The binder covered a surface of a SpoIIAA-like protein from Hymenobacteraceae where one face of a helix lies beside the N-terminal strand. The helix presents aromatic, acidic and amide side chains, and the strand adds a largely hydrophobic edge.

Target sequence: MLIYSGIITLDYTPATDVLVTSMPDVKQFSLSEVRFSLELIVENIRNYDIKNLLLDSSNSIIEVEDSAYKSVTSKFATDLMATRLQKIARVVTSDAKREERSARLATELKQEMNMPVEFKNFTTRKDAMHWLLDA

Starting binder, a 121-residue nanobody: QVQLQESGGGLVQPGGSLRLSCAASGFTFRVLFMSWVRQAPGEGREWVSSINASNDNTYYADSVKGRFTIARDNVKNTLYLLMDSLKSDDTAVYYCARLVIDRRDGNKIYWGQGTQVTVSS

Here is the predicted structure of the unmutated complex.
């Protein structure tokens, strides 16, 4: 069920309790658009009591400084700790430098925070979905 | 019955200022976000600004950041867009929108009818 369509799309399936986020087209995201998108995701996870999140990053282009990117992702992680989210599956981009940055930040966040949320990267949406649905 | 009504649009010179208002009535739902979205002739909708109704965090498109300010007045149940340093590229119909919680049917977006802003020398 499509519950939001704007700068991102949010598609929620109550039967599987999976929220799928995706870009409708390849888009360069500003820092402000990233902040709004992440806040929108958090509010929907909280209000629907969502347990599984699929972040499809495959079409996203984010050109922000590393410190700003870490700041927004850290806030996102902190906000999710106040929800009952259990799993995040992320579909990666083809940009090797961006994926190196994401991996480094994920490691830093795991060390700095005792997050109860399981997180894993995937190359395809199919594999990401299979992992989310595997109880 | 839910209604959103924009006002405050008009014709303004480049460099000028306008304040848009969006009065809300009939809302019994919890509001997640309040937004301004604009549409120029022959163009798709462009997100302009949003405010999170629970914490008043504000967000702006890069094209308007530093020039536009979103604000709200909970007593008057009104959303504002303060627009400064207007450019011809800001010419559009401006819509307010509310993203609300409907736990039975999913989220809903309510739209106003729009107000025209024209920036012309």
């Amino acid at each position: 069920m499509l519950i939001y369509s704007g700068i991102i799309t949010l598609d929620y399936t109550p039967a599987t309790d999976v929220l799928v986020t995706s870009m409708p087209d390849v888009k360069q995201f500003s820092l402000s658009e990233v902040r709004f998108s992440l806040e929108l995701i958090v509010e929907n996870i909280r209000n629907y009591d969502i347990k599984n999140l699929l972040l499809d990053s495959s079409n996203s282009i984010i050109e922000v400084e590393d410190s700003a990117y870490k700041s927004v992702t850290s806030k996102f992680a902190t906000d999710l700790m106040a929800t009952r989210l259990q799993k995040i599956a992320r579909v990666v981009t083809s940009d090797a430098k961006r994926e190196e940055r994401s991996a480094r930040l994920a490691t830093e966040l795991k060390q700095e925070m005792n997050m109860p949320v399981e997180f894993k990267n995937f190359t395809t949406r199919k594999d990401a979905m299979h992992w989310l649905l595997d109880a | 019955q839910v209604q959103l009504q924009e006002s405050g649009g008009g014709l303004v010179q480049p460099g000028g200022s306008l304040r848009l208002s969006c009065a809300a009535s009939g809302f019994t739902f919890r509001v997640l976000f309040m937004s301004w979205v604009r549409q120029a002739p022959g163009e798709g909708r462009e997100w302009v600004s949003s405010i999170n109704a629970s914490n008043d965090n504000t967000y702006y498109a890069d094209s308007v950041k530093g020039r536009f300010t979103i604000a709200r007045d909970n007593v008057k149940n009104t959303l504002y867009l303060l627009m400064d340093s207007l450019k011809s590229d800001d010419t559009a119909v401006y819509y307010c929108a509310r993203l609300v919680i409907d736990r039975r049917d999913g989220n809903k977006i309510y739209w106003g009818q729009g107000t025209q802003v024209t920036v012309s020398s």

All structures and outcomes here were predicted computationally, and none was tested by experiment. Numbering is sequential along each chain and follows no antibody scheme.

At the start, binder Phe33, Trp47, Ser50 and Tyr59 surrounded target Phe36, while CDR2 hydrogen-bonded to target Glu39 and Glu43. CDR3 reached from target Asn44, Asn47 and Tyr48 across to the strand. Each round was built on and compared with the baseline, the best design up to that point.

## Round 1: positions 52 and 101

The variant with p.Asn52Lys and p.Ile101Pro was predicted to associate far less readily than the baseline. Binder Asn52 in CDR2 had hydrogen-bonded to target Glu39 and Glu43, and Ile101 in CDR3 had rested against target Asn47. The variant could not be placed reliably and was dropped. Lysine complements the glutamates in charge but may be too long to reproduce those bonds, while proline may have distorted CDR3.

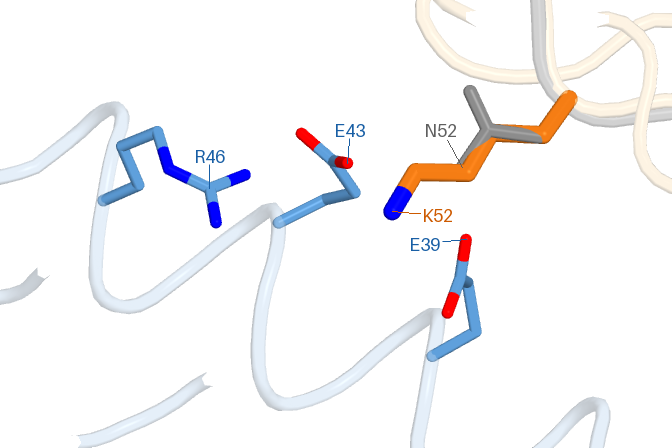
Close-up of p.Asn52Lys overlaid on the earlier pose, with the old side chain gray, the new one orange, and target Glu39, Glu43 and Arg46 blue. Only one of the repeated predictions is pictured each time, with dashes for its possible hydrogen bonds; the text counts only contacts that most of the models share.

## Round 2: positions 104 and 106

With p.Arg104Lys and p.Gly106Phe, predicted binding was much weaker than the baseline's. In CDR3, Arg104 had made no lasting contact, and Gly106 had only grazed target Met1 and Tyr48. No dependable complex emerged, a loss these sparse contacts did not explain. The starting design stayed.

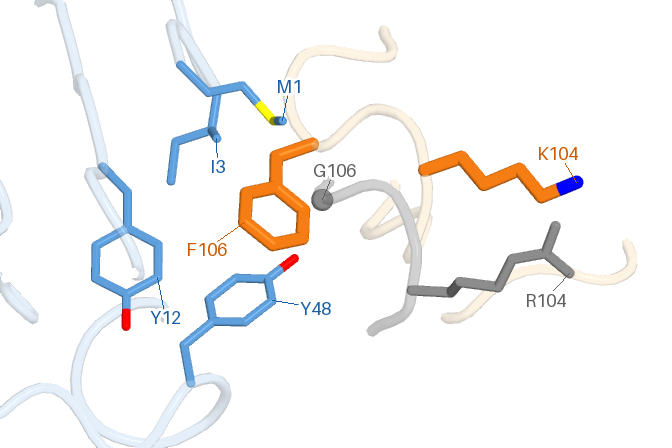
The p.Gly106Phe and p.Arg104Lys substitutions with target Met1, Ile3, Tyr12 and Tyr48.

## Round 3: positions 57, 101 and 102

Following p.Asn57Arg, p.Ile101Tyr and p.Asp102Val, the binder was expected to bind far less tightly. Binder Asn57 had brushed target Glu39 and Lys75, Ile101 had leaned on target Asn47, and Asp102 had skimmed target Tyr48. The variant's position was uncertain, and it was set aside. Tyrosine may have crowded the helix, though its effect could not be separated from the others.

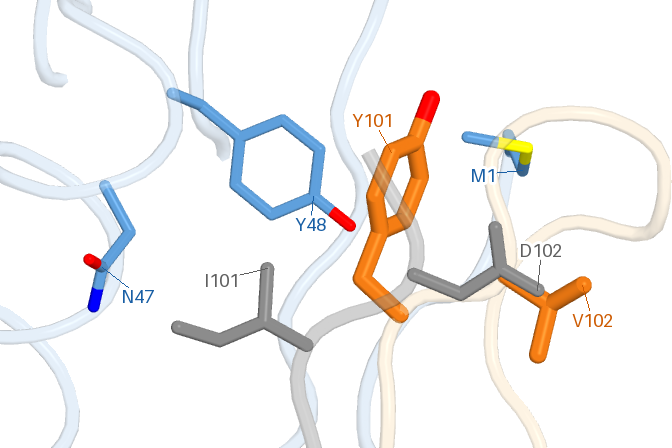
The p.Ile101Tyr and p.Asp102Val substitutions overlaid on the earlier pose, with target Met1, Asn47 and Tyr48.

## Round 4: positions 104 and 107

Swapping in p.Arg104Lys and p.Asn107Gly gave a stronger predicted binder, which became the baseline. Binder Asn107 had packed against target Ile3 and Tyr48 and hydrogen-bonded to target Asn44 and Tyr48. Gly107 kept only the backbone bond to Tyr48, but binder Asp102 and Gly106 gained backbone bonds to that same tyrosine.

Glycine allows backbone angles that other residues disfavor, so it may have let CDR3 settle around the ring. Binder residue 104 still made no steady contact, although a contribution from lysine could not be excluded.

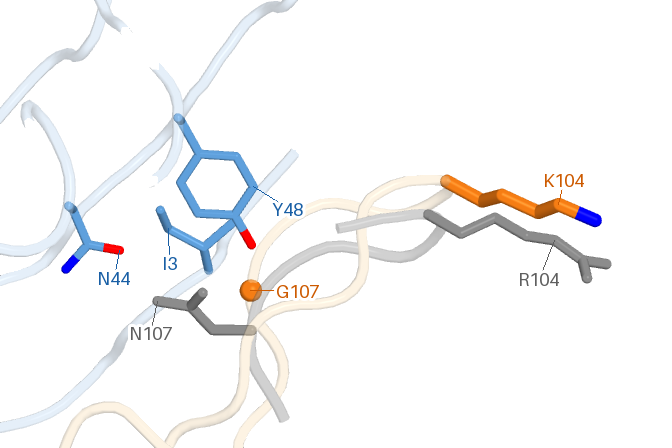
The p.Asn107Gly and p.Arg104Lys substitutions with target Ile3, Asn44 and Tyr48.

## Round 5: position 104

Incorporating p.Lys104Asn sharply reduced predicted affinity. Binder Lys104 had no persistent partner on the target, yet no credible pose remained without it, so direct contacts offered no explanation. Its positive charge or its influence on loop shape may have mattered. Lysine was retained.

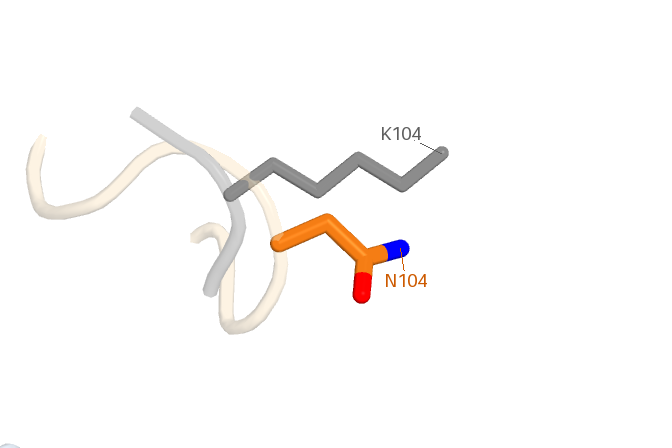
The p.Lys104Asn substitution, with no target residue near enough to be drawn.

## Round 6: positions 32, 105 and 109

Together, p.Leu32Val, p.Asp105Arg and p.Ile109Met rendered the modelled binder far less sticky toward the target. Binder Leu32 in CDR1 had lain against target Asn47, while Asp105 and Ile109 in CDR3 had met target Met1 and Tyr4, respectively. Shortening the first, reversing the charge of the second or making the third more flexible could each have disturbed this packing. The variant lacked a reliable placement and was discarded.

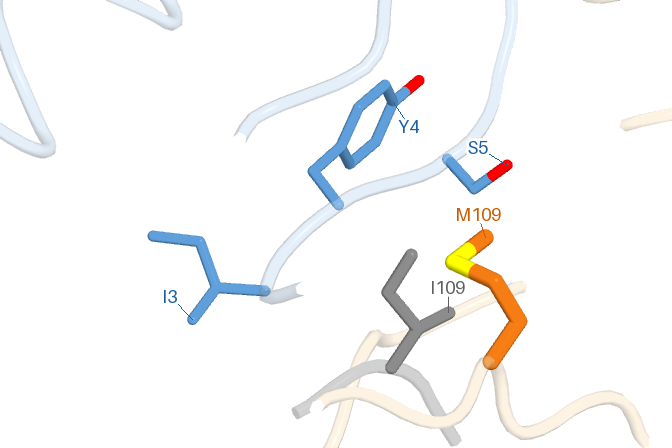
The p.Ile109Met substitution overlaid on the earlier pose, with target Ile3, Tyr4 and Ser5.

## Round 7: positions 99 and 106

The variant carrying p.Leu99Gln and p.Gly106Phe was predicted to associate more readily than the baseline, and both substitutions were kept. At the base of CDR3, Leu99 had only loosely met target Ile3, Tyr4, Leu40 and Asn44. Gln99 hydrogen-bonded to the target's Ile3 backbone and to Asn44, and packed against its Tyr4. An amide can both donate and accept hydrogen bonds, which seemed to suit this gap between strand and helix.

Binder Phe106 exchanged glycine's backbone bond to target Tyr48 for packing with target Met1, Tyr12, Pro14 and Tyr48. Elsewhere, binder Asn55 lost its bond to target Glu39. Neither substitution could take sole credit. Phe106 had also been part of the loss in round 2, so its value may depend on having Gly107 or Gln99 in the loop.

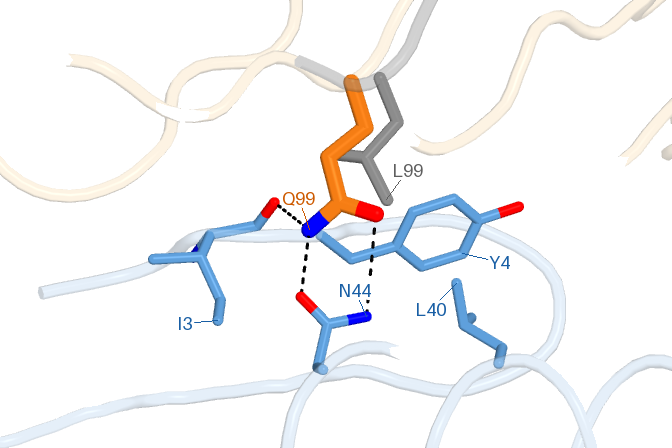
The p.Leu99Gln substitution with target Ile3, Tyr4, Leu40 and Asn44.

## Round 8: positions 59 and 102

Against the baseline, p.Tyr59Lys with p.Asp102Glu gave much weaker computed binding. Binder Tyr59 in CDR2 had spread across target Arg35, Phe36 and Glu39, whereas Asp102 had hardly reached target Tyr48. Lysine removed a broad ring and could have put positive charge beside target Arg35, making it the likelier cause. With no trustworthy pose, the pair was dropped.

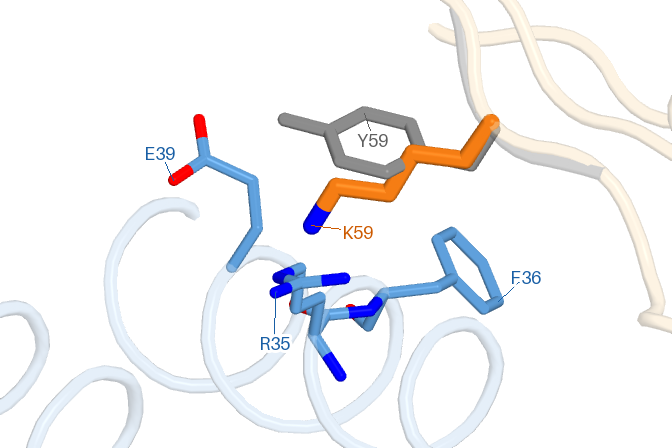
The p.Tyr59Lys substitution overlaid on the earlier pose, with target Arg35, Phe36 and Glu39.

## Round 9: position 101

Following p.Ile101Leu, the binder was predicted to bind more tightly and became the baseline. Leucine sat against target Asn47 and Tyr48, as isoleucine had. The gains lay elsewhere: binder Arg103 formed a hydrogen bond to the backbone of target Asn47, and binder Asn55 regained its bond to target Glu39. Moving the side-chain branch one carbon outward may have eased the fit of CDR3 while preserving its hydrophobic contact.

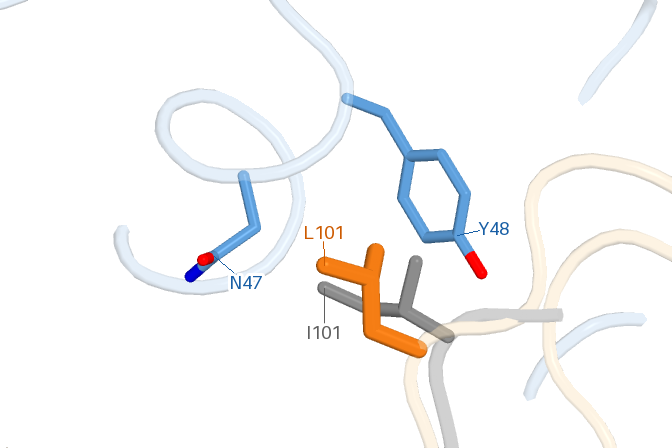
The p.Ile101Leu substitution with target Asn47 and Tyr48.

## Round 10: positions 100, 105 and 109

Swapping in p.Val100Gly, p.Asp105Leu and p.Ile109Tyr left a far weaker predicted binder. Binder Val100 and Asp105 had made glancing contact with target Tyr48 and Met1, respectively, and Ile109 had rested on target Tyr4. Glycine might have loosened CDR3, or tyrosine crowded the strand, but no convincing complex was available to distinguish these causes. None was carried forward.

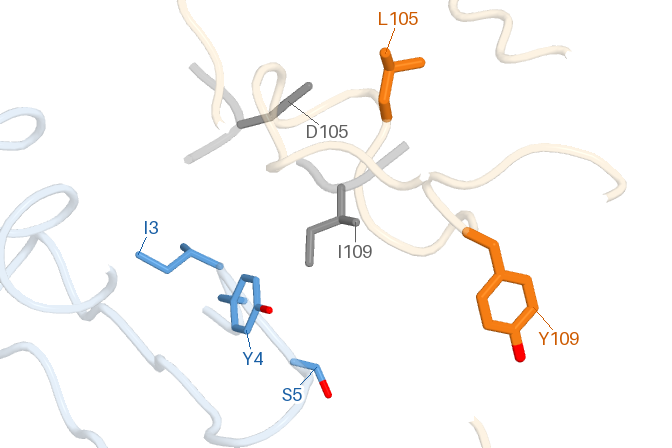
The p.Ile109Tyr and p.Asp105Leu substitutions overlaid on the earlier pose, with target Ile3, Tyr4 and Ser5.

## Round 11: positions 102 and 105

Incorporating p.Asp102Arg and p.Asp105Leu greatly reduced expected affinity. Binder Asp102 had made a backbone hydrogen bond to target Tyr48, and Asp105 had just reached target Met1. Losing both acidic side chains may have altered the conformation of CDR3, although the contacts gave no clear cause. The variant found no well-defined position, and the baseline stood.

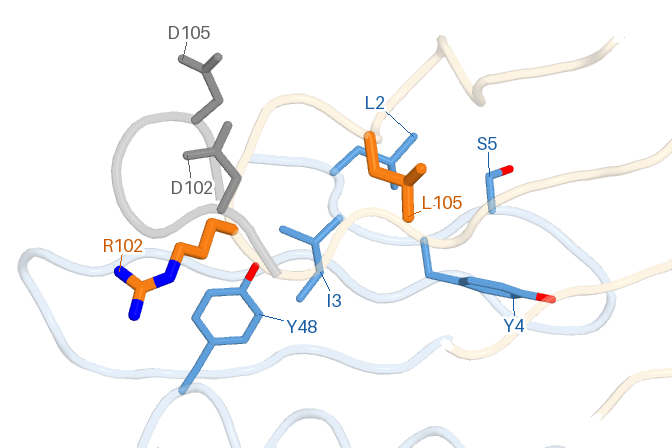
The p.Asp102Arg and p.Asp105Leu substitutions overlaid on the earlier pose, with target Leu2, Ile3, Tyr4, Ser5 and Tyr48.

## Round 12: position 109

Alone, p.Ile109Tyr rendered the binder much less sticky in the prediction. Binder Ile109 had packed against target Tyr4, and with tyrosine there was no reliable pose. This substitution could therefore have been enough to cause the loss in round 10. Together with the less conclusive methionine result in round 6, it suggested that the site suited a compact, branched side chain. Isoleucine stayed.

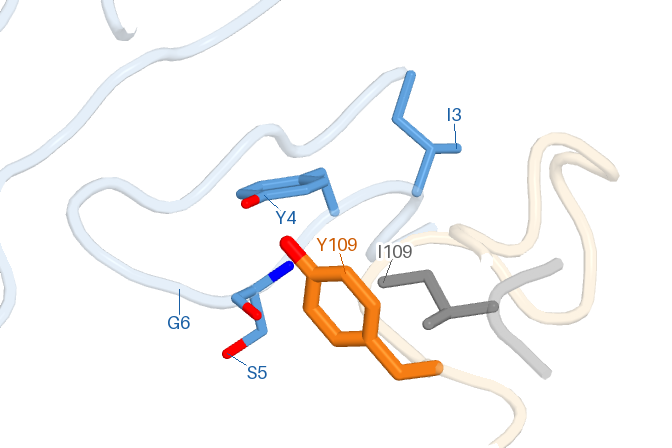
The p.Ile109Tyr substitution overlaid on the earlier pose, with target Ile3, Tyr4, Ser5 and Gly6.

## Round 13: positions 34, 57 and 102

The variant combining p.Met34Asp, p.Asn57Ser and p.Asp102Arg was predicted to associate more readily, and it replaced the baseline. Residue 34 in CDR1 had no regular target contact before or after. Binder Ser57 gave up asparagine's faint contact with target Glu39, and Arg102 preserved the backbone bond to target Tyr48. Binder Asn55 again lost its bond to target Glu39.

These contacts did not explain the gain. Since Arg102 was tolerated here, the loss in round 11 may have come from p.Asp105Leu or from that particular combination.

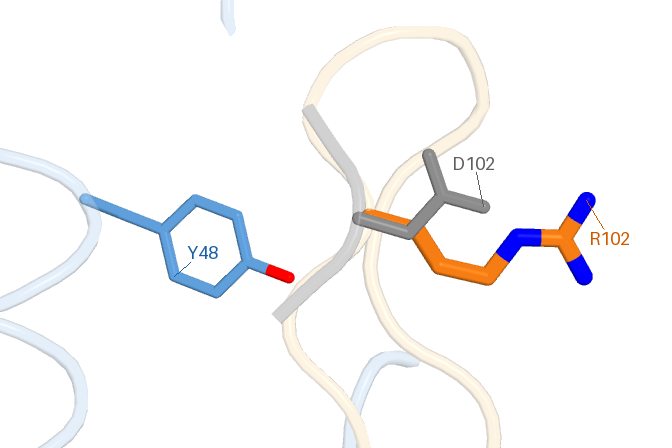
The p.Asp102Arg substitution with target Tyr48.

## Round 14: positions 33 and 107

Relative to the baseline, p.Phe33Tyr with p.Gly107Leu gave far weaker modelled binding. Binder Phe33 had nestled among target Phe36, Glu39, Leu40 and Glu43, where an added hydroxyl might not fit. Binder Gly107 had bonded through its backbone to target Tyr48, and leucine might have obstructed that close approach. Either could account for the absence of a dependable pose, and neither was kept.

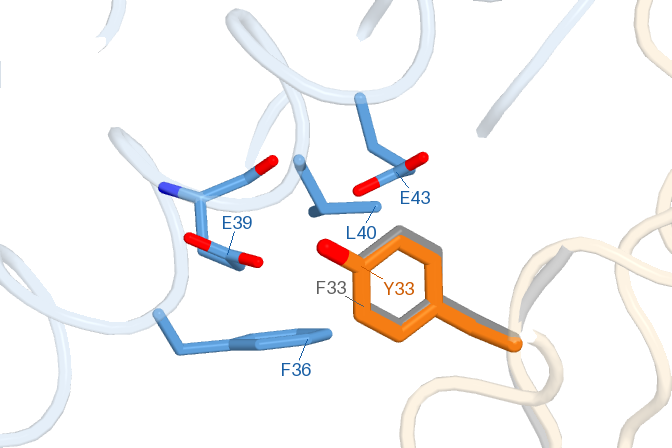
The p.Phe33Tyr substitution overlaid on the earlier pose, with target Phe36, Glu39, Leu40 and Glu43.

## Round 15: positions 54 and 102

Following p.Ser54Glu and p.Arg102Lys, the binder was expected to hold the target far less tightly. Ser54 in CDR2 had hydrogen-bonded to target Glu43, so glutamate probably replaced a favorable bond with charge repulsion. Binder Arg102 had reached target Tyr48 through a backbone bond, which lysine could in principle keep, though it was not tested alone. The variant could not be positioned with confidence, and the baseline remained.

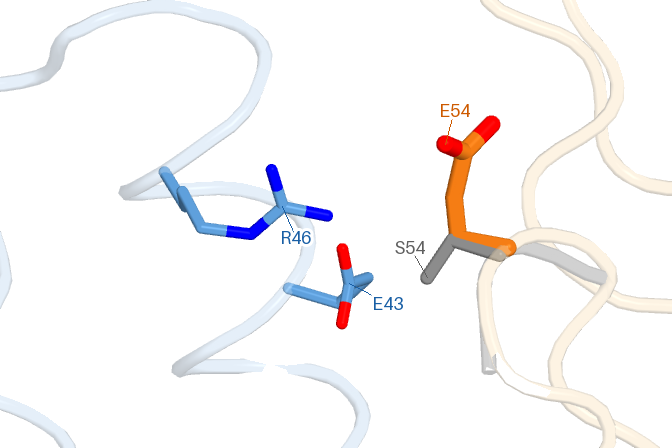
The p.Ser54Glu substitution overlaid on the earlier pose, with target Glu43 and Arg46.

## Round 16: position 59

Swapping in p.Tyr59Gln produced a much weaker predicted binder. Binder Tyr59 had covered target Arg35, Phe36 and Glu39 and hydrogen-bonded to the last of these. Glutamine can also donate a hydrogen bond, yet it gave no credible complex. As with lysine in round 8, the likely cost was the loss of the flat aromatic surface. Tyrosine was retained.

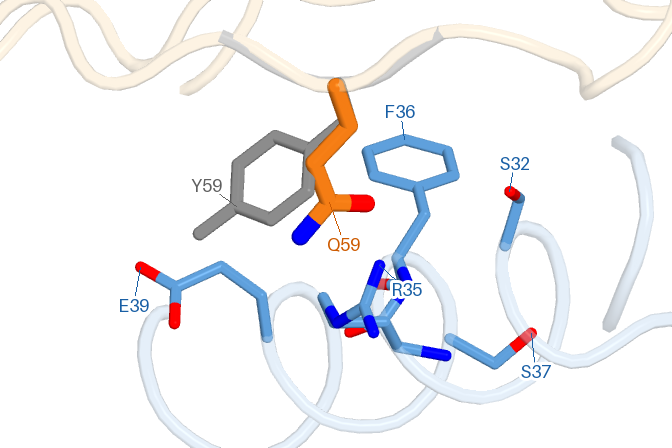
The p.Tyr59Gln substitution overlaid on the earlier pose, with target Ser32, Arg35, Phe36, Ser37 and Glu39.

## The resulting design

The best design came from round 13 and was predicted to bind far better than the start. It carried p.Met34Asp, p.Asn57Ser, p.Leu99Gln, p.Ile101Leu, p.Asp102Arg, p.Arg104Lys, p.Gly106Phe and p.Asn107Gly.

Final sequence: QVQLQESGGGLVQPGGSLRLSCAASGFTFRVLFDSWVRQAPGEGREWVSSINASNDSTYYADSVKGRFTIARDNVKNTLYLLMDSLKSDDTAVYYCARQVLRRKDFGKIYWGQGTQVTVSS

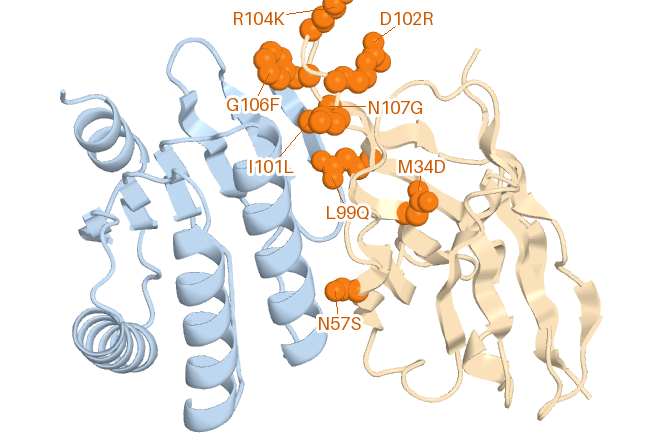
The whole final complex, with the target pale blue, the binder pale orange, and side chains that differ from the start as orange spheres.

## What this target wants

Along the helix, the predictions favored aromatic packing around target Phe36, supplied by binder Phe33, Trp47 and Tyr59, although only Tyr59 was tested alone. Beside this patch, small neutral hydrogen-bond donors, binder Asn52 and Ser54, suited the acidic stretch at target Glu39 and Glu43.

In CDR3, they favored an amide at 99 bridging strand and helix, leucine at 101 against target Asn47 and Tyr48, and isoleucine at 109 against target Tyr4. Binder Gly107 and residue 102 held target Tyr48 through backbone bonds, while binder Phe106 ended up resting on target Met1. Of the gains, only that from Leu101 was isolated.

The clearest changes to avoid in the binder were glutamine at 59, asparagine at 104 and tyrosine at 109, each of which alone caused a large predicted loss. Combined substitutions argued more tentatively against lysine at 52, an acid at 54, added bulk at 33 or 107, and replacing Asp105.